The target was the Arabidopsis thaliana mitotic checkpoint protein BUB3.3: MSGDRLEFENPIEDAVSRLRFSPQSNNLLVASWDSYLRLYDVESSSLSLELNSQAALLDCCFENESTSFTSGSDGFIRRYDLNAGTVDTIGRHDDISTSIVYSYEKGEVISTGFDEKIKFWDTRQRESLVFSTDAGGAVGCVTVSGNNLVVCVDASMHIYDLRNLDEAFQSYASQVEVPIRCITSVPYSRGYAVGSVDGRVAVDFPNTSCSSEIKYSFRCHPKSRNGRLDGVCINAIEFSPCGSGTFVTGDNEGYVISWNAKSRRRLNELPRYSNSIASLAFDHTGELLAIASSHTYQDAKEKEEAPQVFIHRL

The starting binder was a 121-residue nanobody (VHH): QVQLQESGGGLVQPGGSLRLSCAASGFTFSSYAMSWVRQAPGEGREWVSSISWSGGSTYYADSVKGRFTIARDNVKNTLYLLMDSLKSDDTAVYYCAKHSYGLPWSRFDVWGQGTQVTVSS

The two are predicted to dock like this:
């Protein structure tokens, strides 16, 4: 295991669902199924707050240094005042809400759920829910980059133009051809990198006119093929913000592997973690990588040892 | 005290139908996902079907997909399993199980006593 383990006042009692660094600081959000949202100041190595709620938290995002949001197993979208240490609800999906992101371009919170809806929330309005549209299926993962929202349904990316939400989404079939488990935007292009339930990574360029943007795919563990039905699910994929083309993958076997998307080379592999890798996050400088070693409930054979969060210095 | 009580099992011929019920008490039923799990003689427990807290999301094992329907009534605090086109392989004790959260893939925390389903000619 690599990196410094974080310590919490209330130990994490169930799965870590999402780690997110602030885009402006080394503040780290930790969302957990144990219903706590935790804020950790990585620079000072201190826990800033822990806020309890009534449901498993499945995703989180920052609006800014003082405000964050979660999506939960009960469908509620919760707003957190990180200075006052308070939480309230701003709305609800009609079923489990699995993903939540903040669009700085629109100034809005975007959530998805098993009700197959994409909901847009603007807390500056009297009625927070400002728009709702169909996802085209059960949403597995989401990313937002500039004016594009990408919602993954099975092996497809459903691409929305945030400037023209009245128009139908654009469907793009990923090269992995199996369910997409995680997605991230390529920071130096209009591409996307996806990780699949069967251990593949694909870099796709929907609707590119650039001849140098050539899509490709590969398996993270080529020599581990023994006909296993469970495969090695890729739970997390994140690009370093520094523009070098470095990205990291985290999988169900506890491996964190770094790659370069431009040279298409495997760079480094961290010592194996005890649980699955449930989430990865780079800090805004790319110097720190937060790693959640935690079961995900996506594979019945997963170990369920105590969830832990590590900070690895690059 | 959290309690789950199954009913509706019995003897049925191949191709027949049964409806199982699970009456829930002692907790806020509409806050939790629910499942049916079965156990054939001499076998381990086999997951059959799950339903989210709202009833909007349903899941089935491949062995029962298209033949079984899970449903819930959050006013009556009752879980259902409608079983059609029954086969001899469906013979088992069927258990109602409560999940720890509103998600159908979270841990089970409470089980019912089970109801016997026997499919024989």

Numbering runs sequentially along each chain, not by an antibody scheme, and all substitutions are in the binder. Nothing was tested at the bench; every structure and binding effect was computed.

The target site combined nonpolar surfaces (W33, I96, F114, Y297) with acidic residues (D14, D95, E304). In the starting model, binder CDR2 hydrogen-bonded to target D95 through S52, S54 and S57, with W53 packed alongside. Binder CDR3 gathered Y101, L103, W105 and S106 around target W33, while binder R107 formed salt bridges with target D14 and E304.

## Variant 1: Y59F/V110Y

With Y59F/V110Y, predicted binding went up. Binder position 59, in CDR2, grazed target F114 with or without its hydroxyl, and position 110, in CDR3, made no stable contact either way. The contacts did not explain the gain. This variant became the parent sequence, the base for further substitutions.

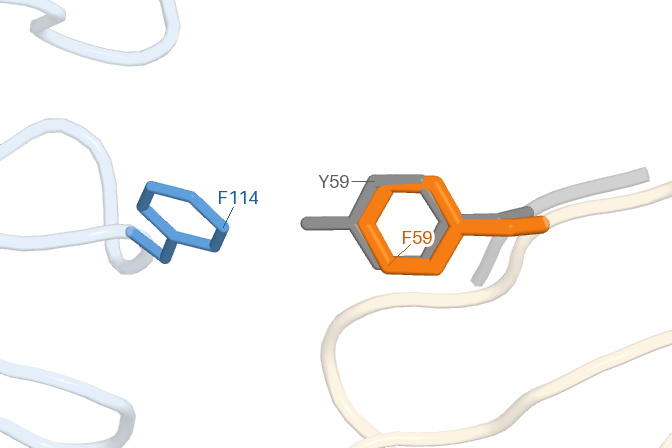
Y59F beside target F114, with the old side chain gray, the new one orange and the target blue. Throughout, dashed lines are the polar contacts of just the one model drawn; the text follows the consensus of the predictions, so the two can differ.

## Variant 2: Y32F/F59Y/S100K

Introducing Y32F/F59Y/S100K sharply lowered predicted affinity. Binder positions 32 (CDR1) and 100 (CDR3) had no lasting target contact before or after, and position 59 still brushed target F114. However, binder S52 and S57 lost their hydrogen bonds to target D95, suggesting an indirect disturbance of CDR2. The parent sequence was kept.

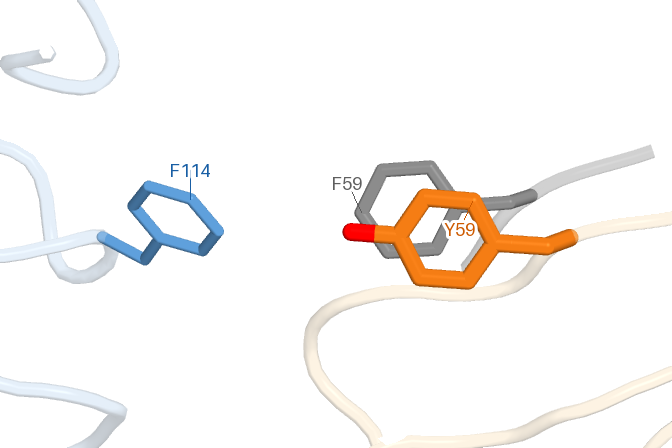
F59Y beside target F114.

## Variant 3: F59Y/S100R

For mutant F59Y/S100R, modelled binding was greatly diminished. Binder R100 formed a salt bridge with target D14 that serine could not, and position 59 kept its marginal contact. These contacts left the loss unexplained: a plausible charge pair did not guarantee improvement. Neither substitution was retained.

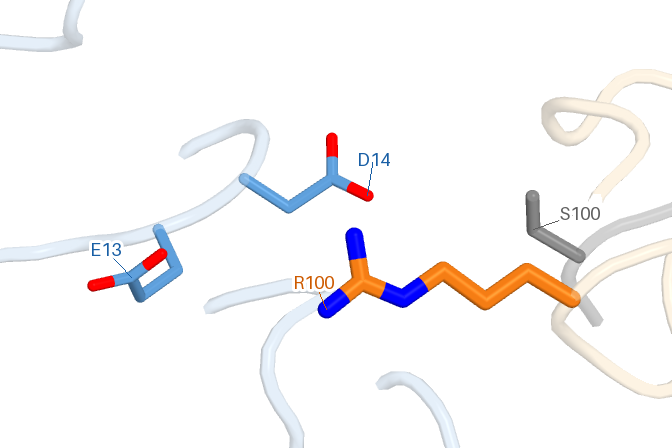
S100R with target E13 and D14.

## Variant 4: F59Y/S100A

The predicted interaction with the F59Y/S100A variant suffered badly. The binder could not be placed reliably on the target, so there were no new contacts to interpret, and it was discarded. Variants 2 to 4 all restored Y59, casting suspicion on it, but each also changed position 100.

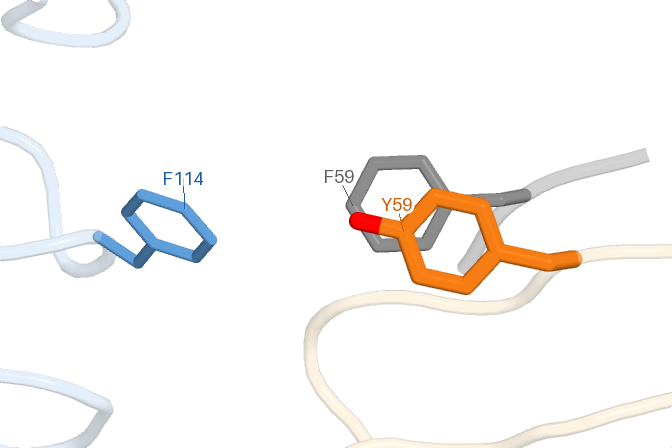
F59Y shown with target F114.

## Variant 5: Y32F/A33S/S100K

The complex bearing Y32F/A33S/S100K was predicted to be looser than with the parent sequence. In CDR1, binder S33 gained a glancing contact with target I96, while F32 and K100 found no stable partner. CDR2 contacts shifted: binder W53 traded target D74 and R92 for I96, and a backbone hydrogen bond to target D95 passed from binder S57 to S54. This rearrangement may have been costly, and the parent sequence stood.

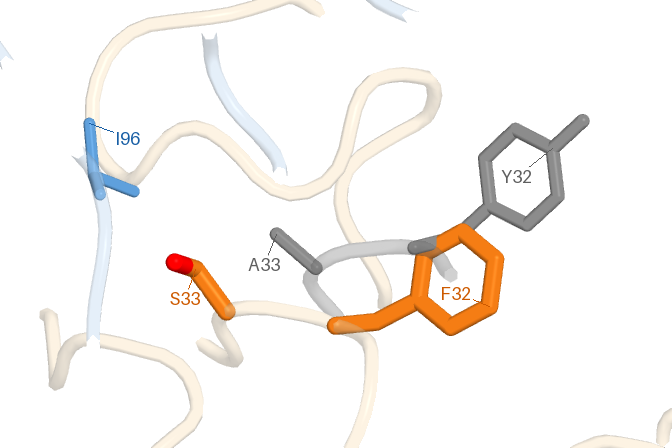
A33S and Y32F with target I96.

## Variant 6: F59Y/S106Q

With F59Y/S106Q, computed binding rose. Binder S106 had simply rested against target W33. The longer glutamine kept that contact and hydrogen-bonded to target D14 and the W33 backbone, taking over from binder Y101, which now lay against target D34 and S35. The amide's reach plausibly helped, although position 59, still skimming target F114, changed too. This became the parent sequence.

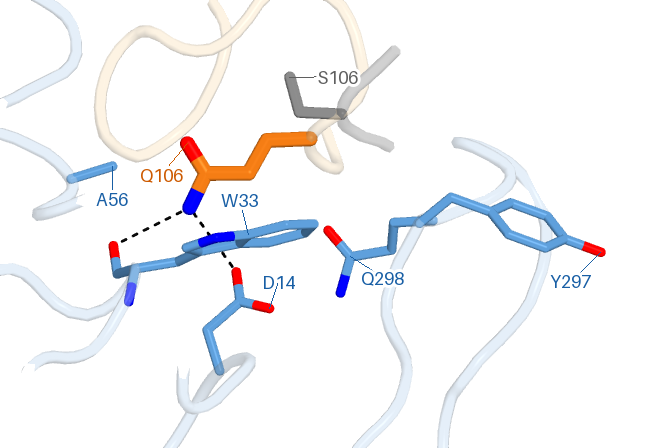
S106Q among target D14, W33, A56, Y297 and Q298.

## Variant 7: S30E/Q106S

Introducing S30E/Q106S greatly reduced expected affinity. In CDR1, binder S30 had grazed target R92, but glutamate made no stable contact despite its complementary charge. Binder S106 surrendered the glutamine's hydrogen bonds, which returned to Y101. Either substitution could have caused the loss, and both were dropped.

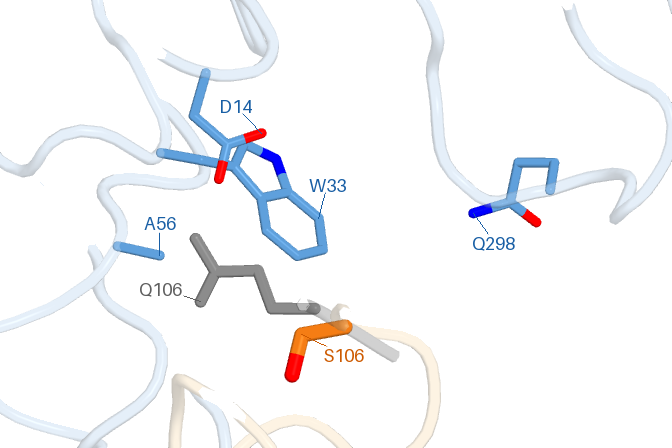
Q106S with target D14, W33, A56 and Q298.

## Variant 8: S30D/Q106S

For mutant S30D/Q106S, predicted binding was strongly diminished. Binder D30 reached target R92 through a backbone hydrogen bond, without a salt bridge. Binder S106 again lacked the glutamine's hydrogen bonds and hardly met target W33. Neither acid at position 30 had worked alongside Q106S, so the parent sequence remained.

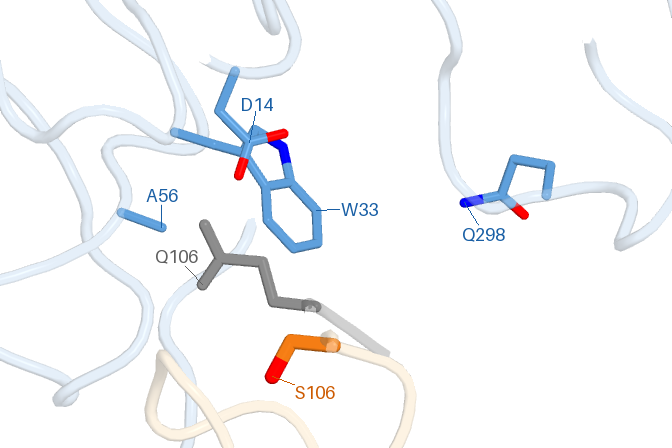
Q106S beside target D14, W33, A56 and Q298.

## Variant 9: S35N/Q106S

The modelled interaction with the S35N/Q106S variant suffered severely, and no dependable binding geometry emerged. Binder S35, in CDR1, had made no stable target contact, so asparagine may have disturbed the nanobody's own packing. That possibility could not be separated from the loss of Q106, and the variant was set aside.

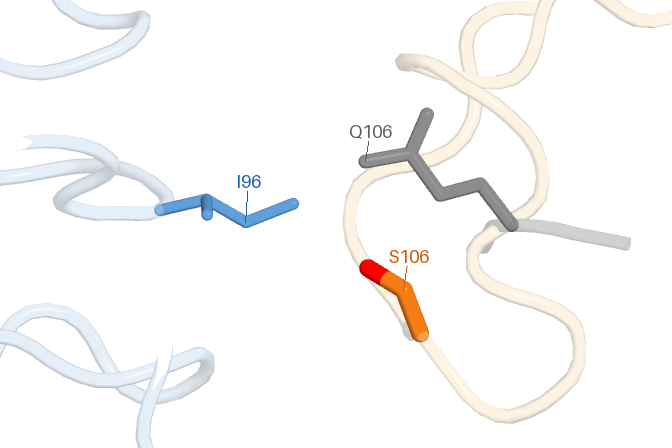
Q106S with target I96, the old binder overlaid on the new pose.

## Variant 10: S31D/Y59F/S100K/L103M/Q106A

The complex bearing S31D/Y59F/S100K/L103M/Q106A was predicted to be tighter. Binder F59 now packed against target F114, and binder K100 formed a salt bridge with target D14. Binder M103 kept target W33, A56 and I96 but lost L58 and S73, while binder position 31 lost a faint contact with target D74.

Binder A106 gave up the glutamine's hydrogen bonds, and Y101 reclaimed them. A small residue at 106 may have let K100 approach target D14, a pairing absent in variants 2 and 5, though no substitution was isolated. All five entered the parent sequence.

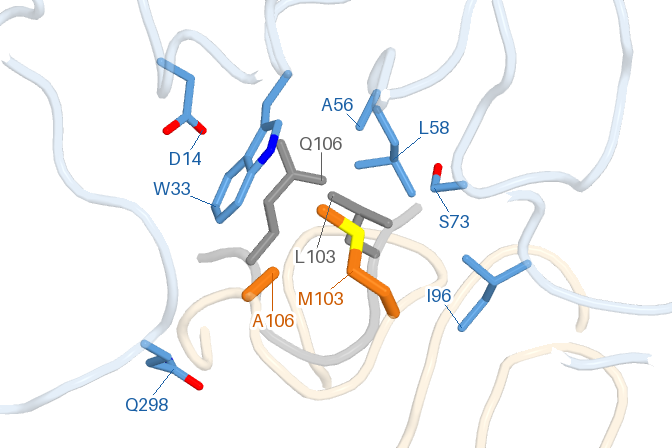
L103M and Q106A among target D14, W33, A56, L58, S73, I96 and Q298.

## Variant 11: D31S/K100R

With D31S/K100R, predicted binding stayed about the same. Binder R100 preserved the salt bridge to target D14, and position 31 remained disengaged. Either positive side chain seemed acceptable in this background. The parent sequence was unchanged.

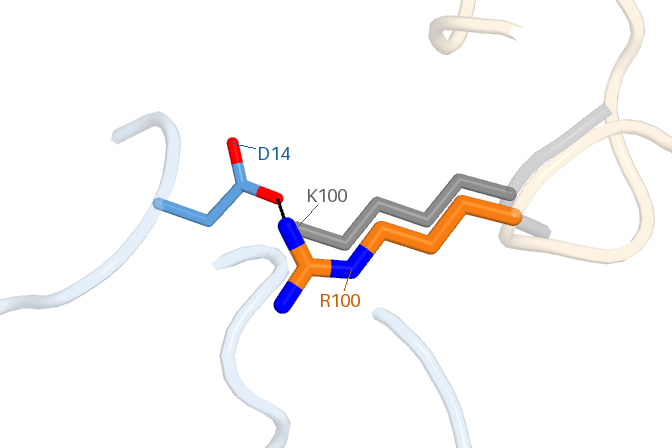
K100R beside target D14.

## Variant 12: D31S/G56K/M103I

Introducing D31S/G56K/M103I slightly raised predicted affinity. In CDR2, binder G56 had only brushed target D95, whereas lysine lay against target D115 and E116. Its charge may have suited this acidic patch, although no salt bridge appeared. The branched binder I103 kept target W33 and exchanged A56 and I96 for S73, and binder position 31 stayed uninvolved. Binder S57 moved its hydrogen bonding from target D95 to the F114 backbone. All three substitutions were carried forward.

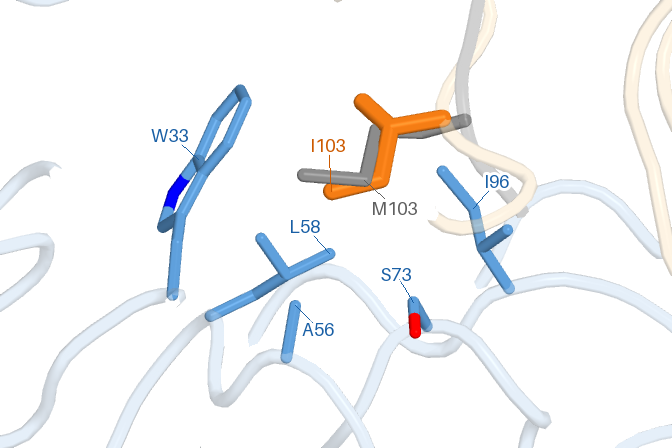
M103I among target W33, A56, L58, S73 and I96.

## Variant 13: F27G/S57I/R107K

For mutant F27G/S57I/R107K, computed binding was slightly enhanced. Binder I57 lost serine's hydrogen bond but extended its packing from target F114 to E116 and A138, perhaps a worthwhile trade. Binder K107 kept the salt bridge to target E304 and still leaned on target Y297, though without arginine's hydrogen bond. Position 27, in CDR1, had no stable contact in either form. This became the parent sequence.

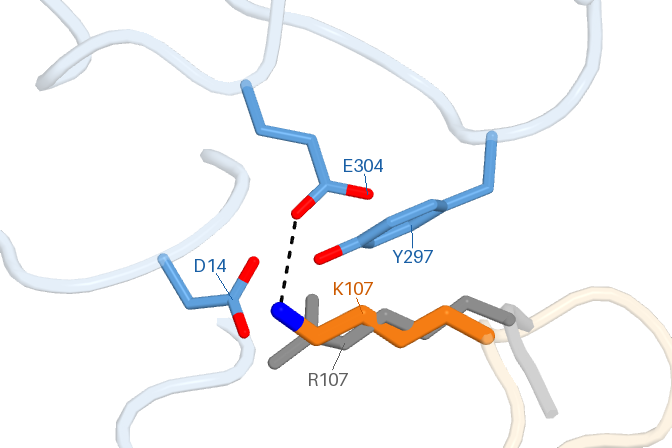
R107K with target D14, Y297 and E304.

## Variant 14: S52Q/W105M

The predicted interaction with the S52Q/W105M variant suffered heavily. The broad ring of binder W105 had covered target W33, I96, F114, Y297 and Q298, whereas methionine only skimmed F114 and Y297. Binder Q52 touched target D95 and F114 but lost serine's hydrogen bond to D95. Both losses were plausible causes, and neither substitution was kept.

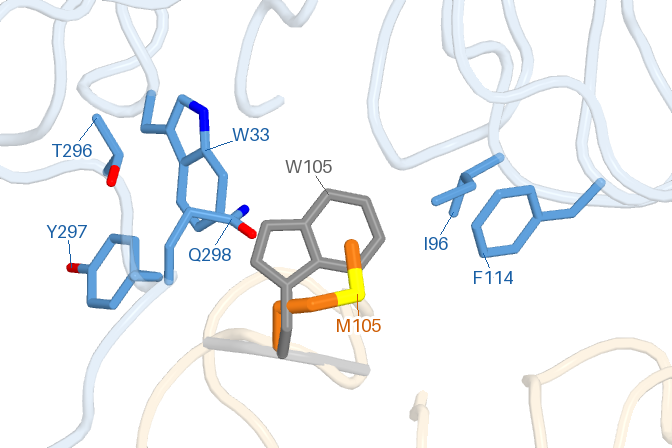
W105M among target W33, I96, F114, T296, Y297 and Q298.

## Variant 15: I103W

The complex bearing I103W was predicted to be far looser. Binder W103 kept target W33, newly reached target L58, I96, T98, F114 and Y297, and hydrogen-bonded to the Y297 backbone. Meanwhile, binder W53 lost its hydrogen bond to target S73 and its packing against D74, and binder K56 left target E116. The bulky ring probably gained its contacts at the expense of CDR2's fit. It was rejected.

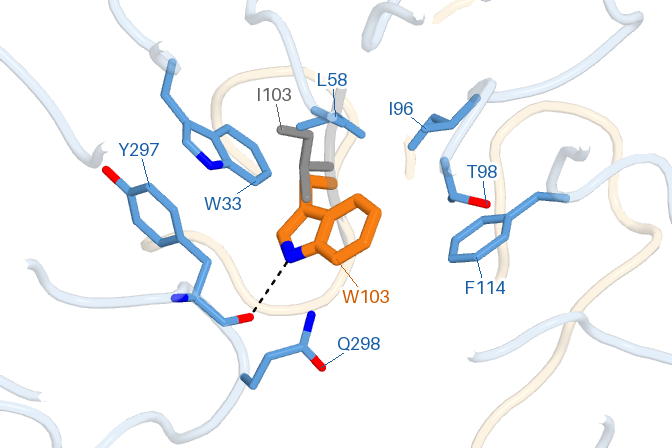
I103W among target W33, L58, I96, T98, F114, Y297 and Q298.

## The final design and what the target wants

Variant 13 was the best overall, with far better predicted binding than the start. It carried F27G/G56K/S57I/Y59F/S100K/L103I/S106A/R107K/V110Y.

Its sequence was: QVQLQESGGGLVQPGGSLRLSCAASGGTFSSYAMSWVRQAPGEGREWVSSISWSGKITFYADSVKGRFTIARDNVKNTLYLLMDSLKSDDTAVYYCAKHKYGIPWAKFDYWGQGTQVTVSS

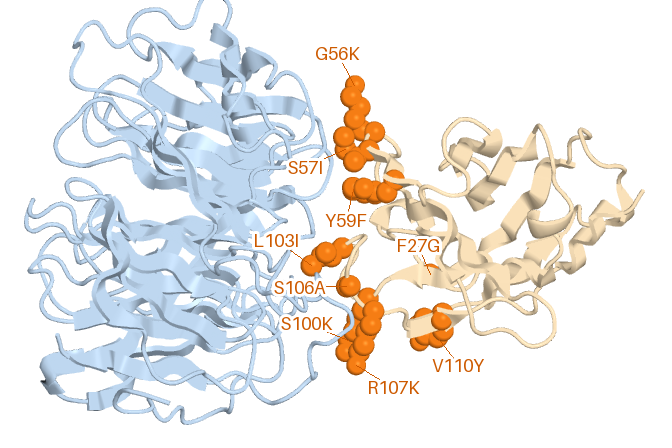
The final complex, with the target pale blue, the binder pale orange and side chains that differ from the start as orange spheres.

In CDR2, the predictions favored small hydrogen-bonding residues at 52 and 54 facing target D95, with tryptophan at 53 between them. Nonpolar side chains at binder 57 and 59 covered target F114, and lysine at 56 lay by target D115 and E116.

In CDR3, they favored aromatic Y101 and W105 around target W33, a medium-sized hydrophobic residue at 103, and a positive residue at 107 for target E304. Binder position 106 worked as glutamine alongside S100, or as alanine alongside lysine or arginine at 100, although that residue's salt bridge to target D14 was absent from the final model.

Most of these preferences were inferred from combined substitutions, and only the penalty for tryptophan at binder 103 was isolated. More tentatively, the predictions argued against replacing binder S52 and W105 together, pairing Y59 with S106, or adding contacts in one loop that pull the other away.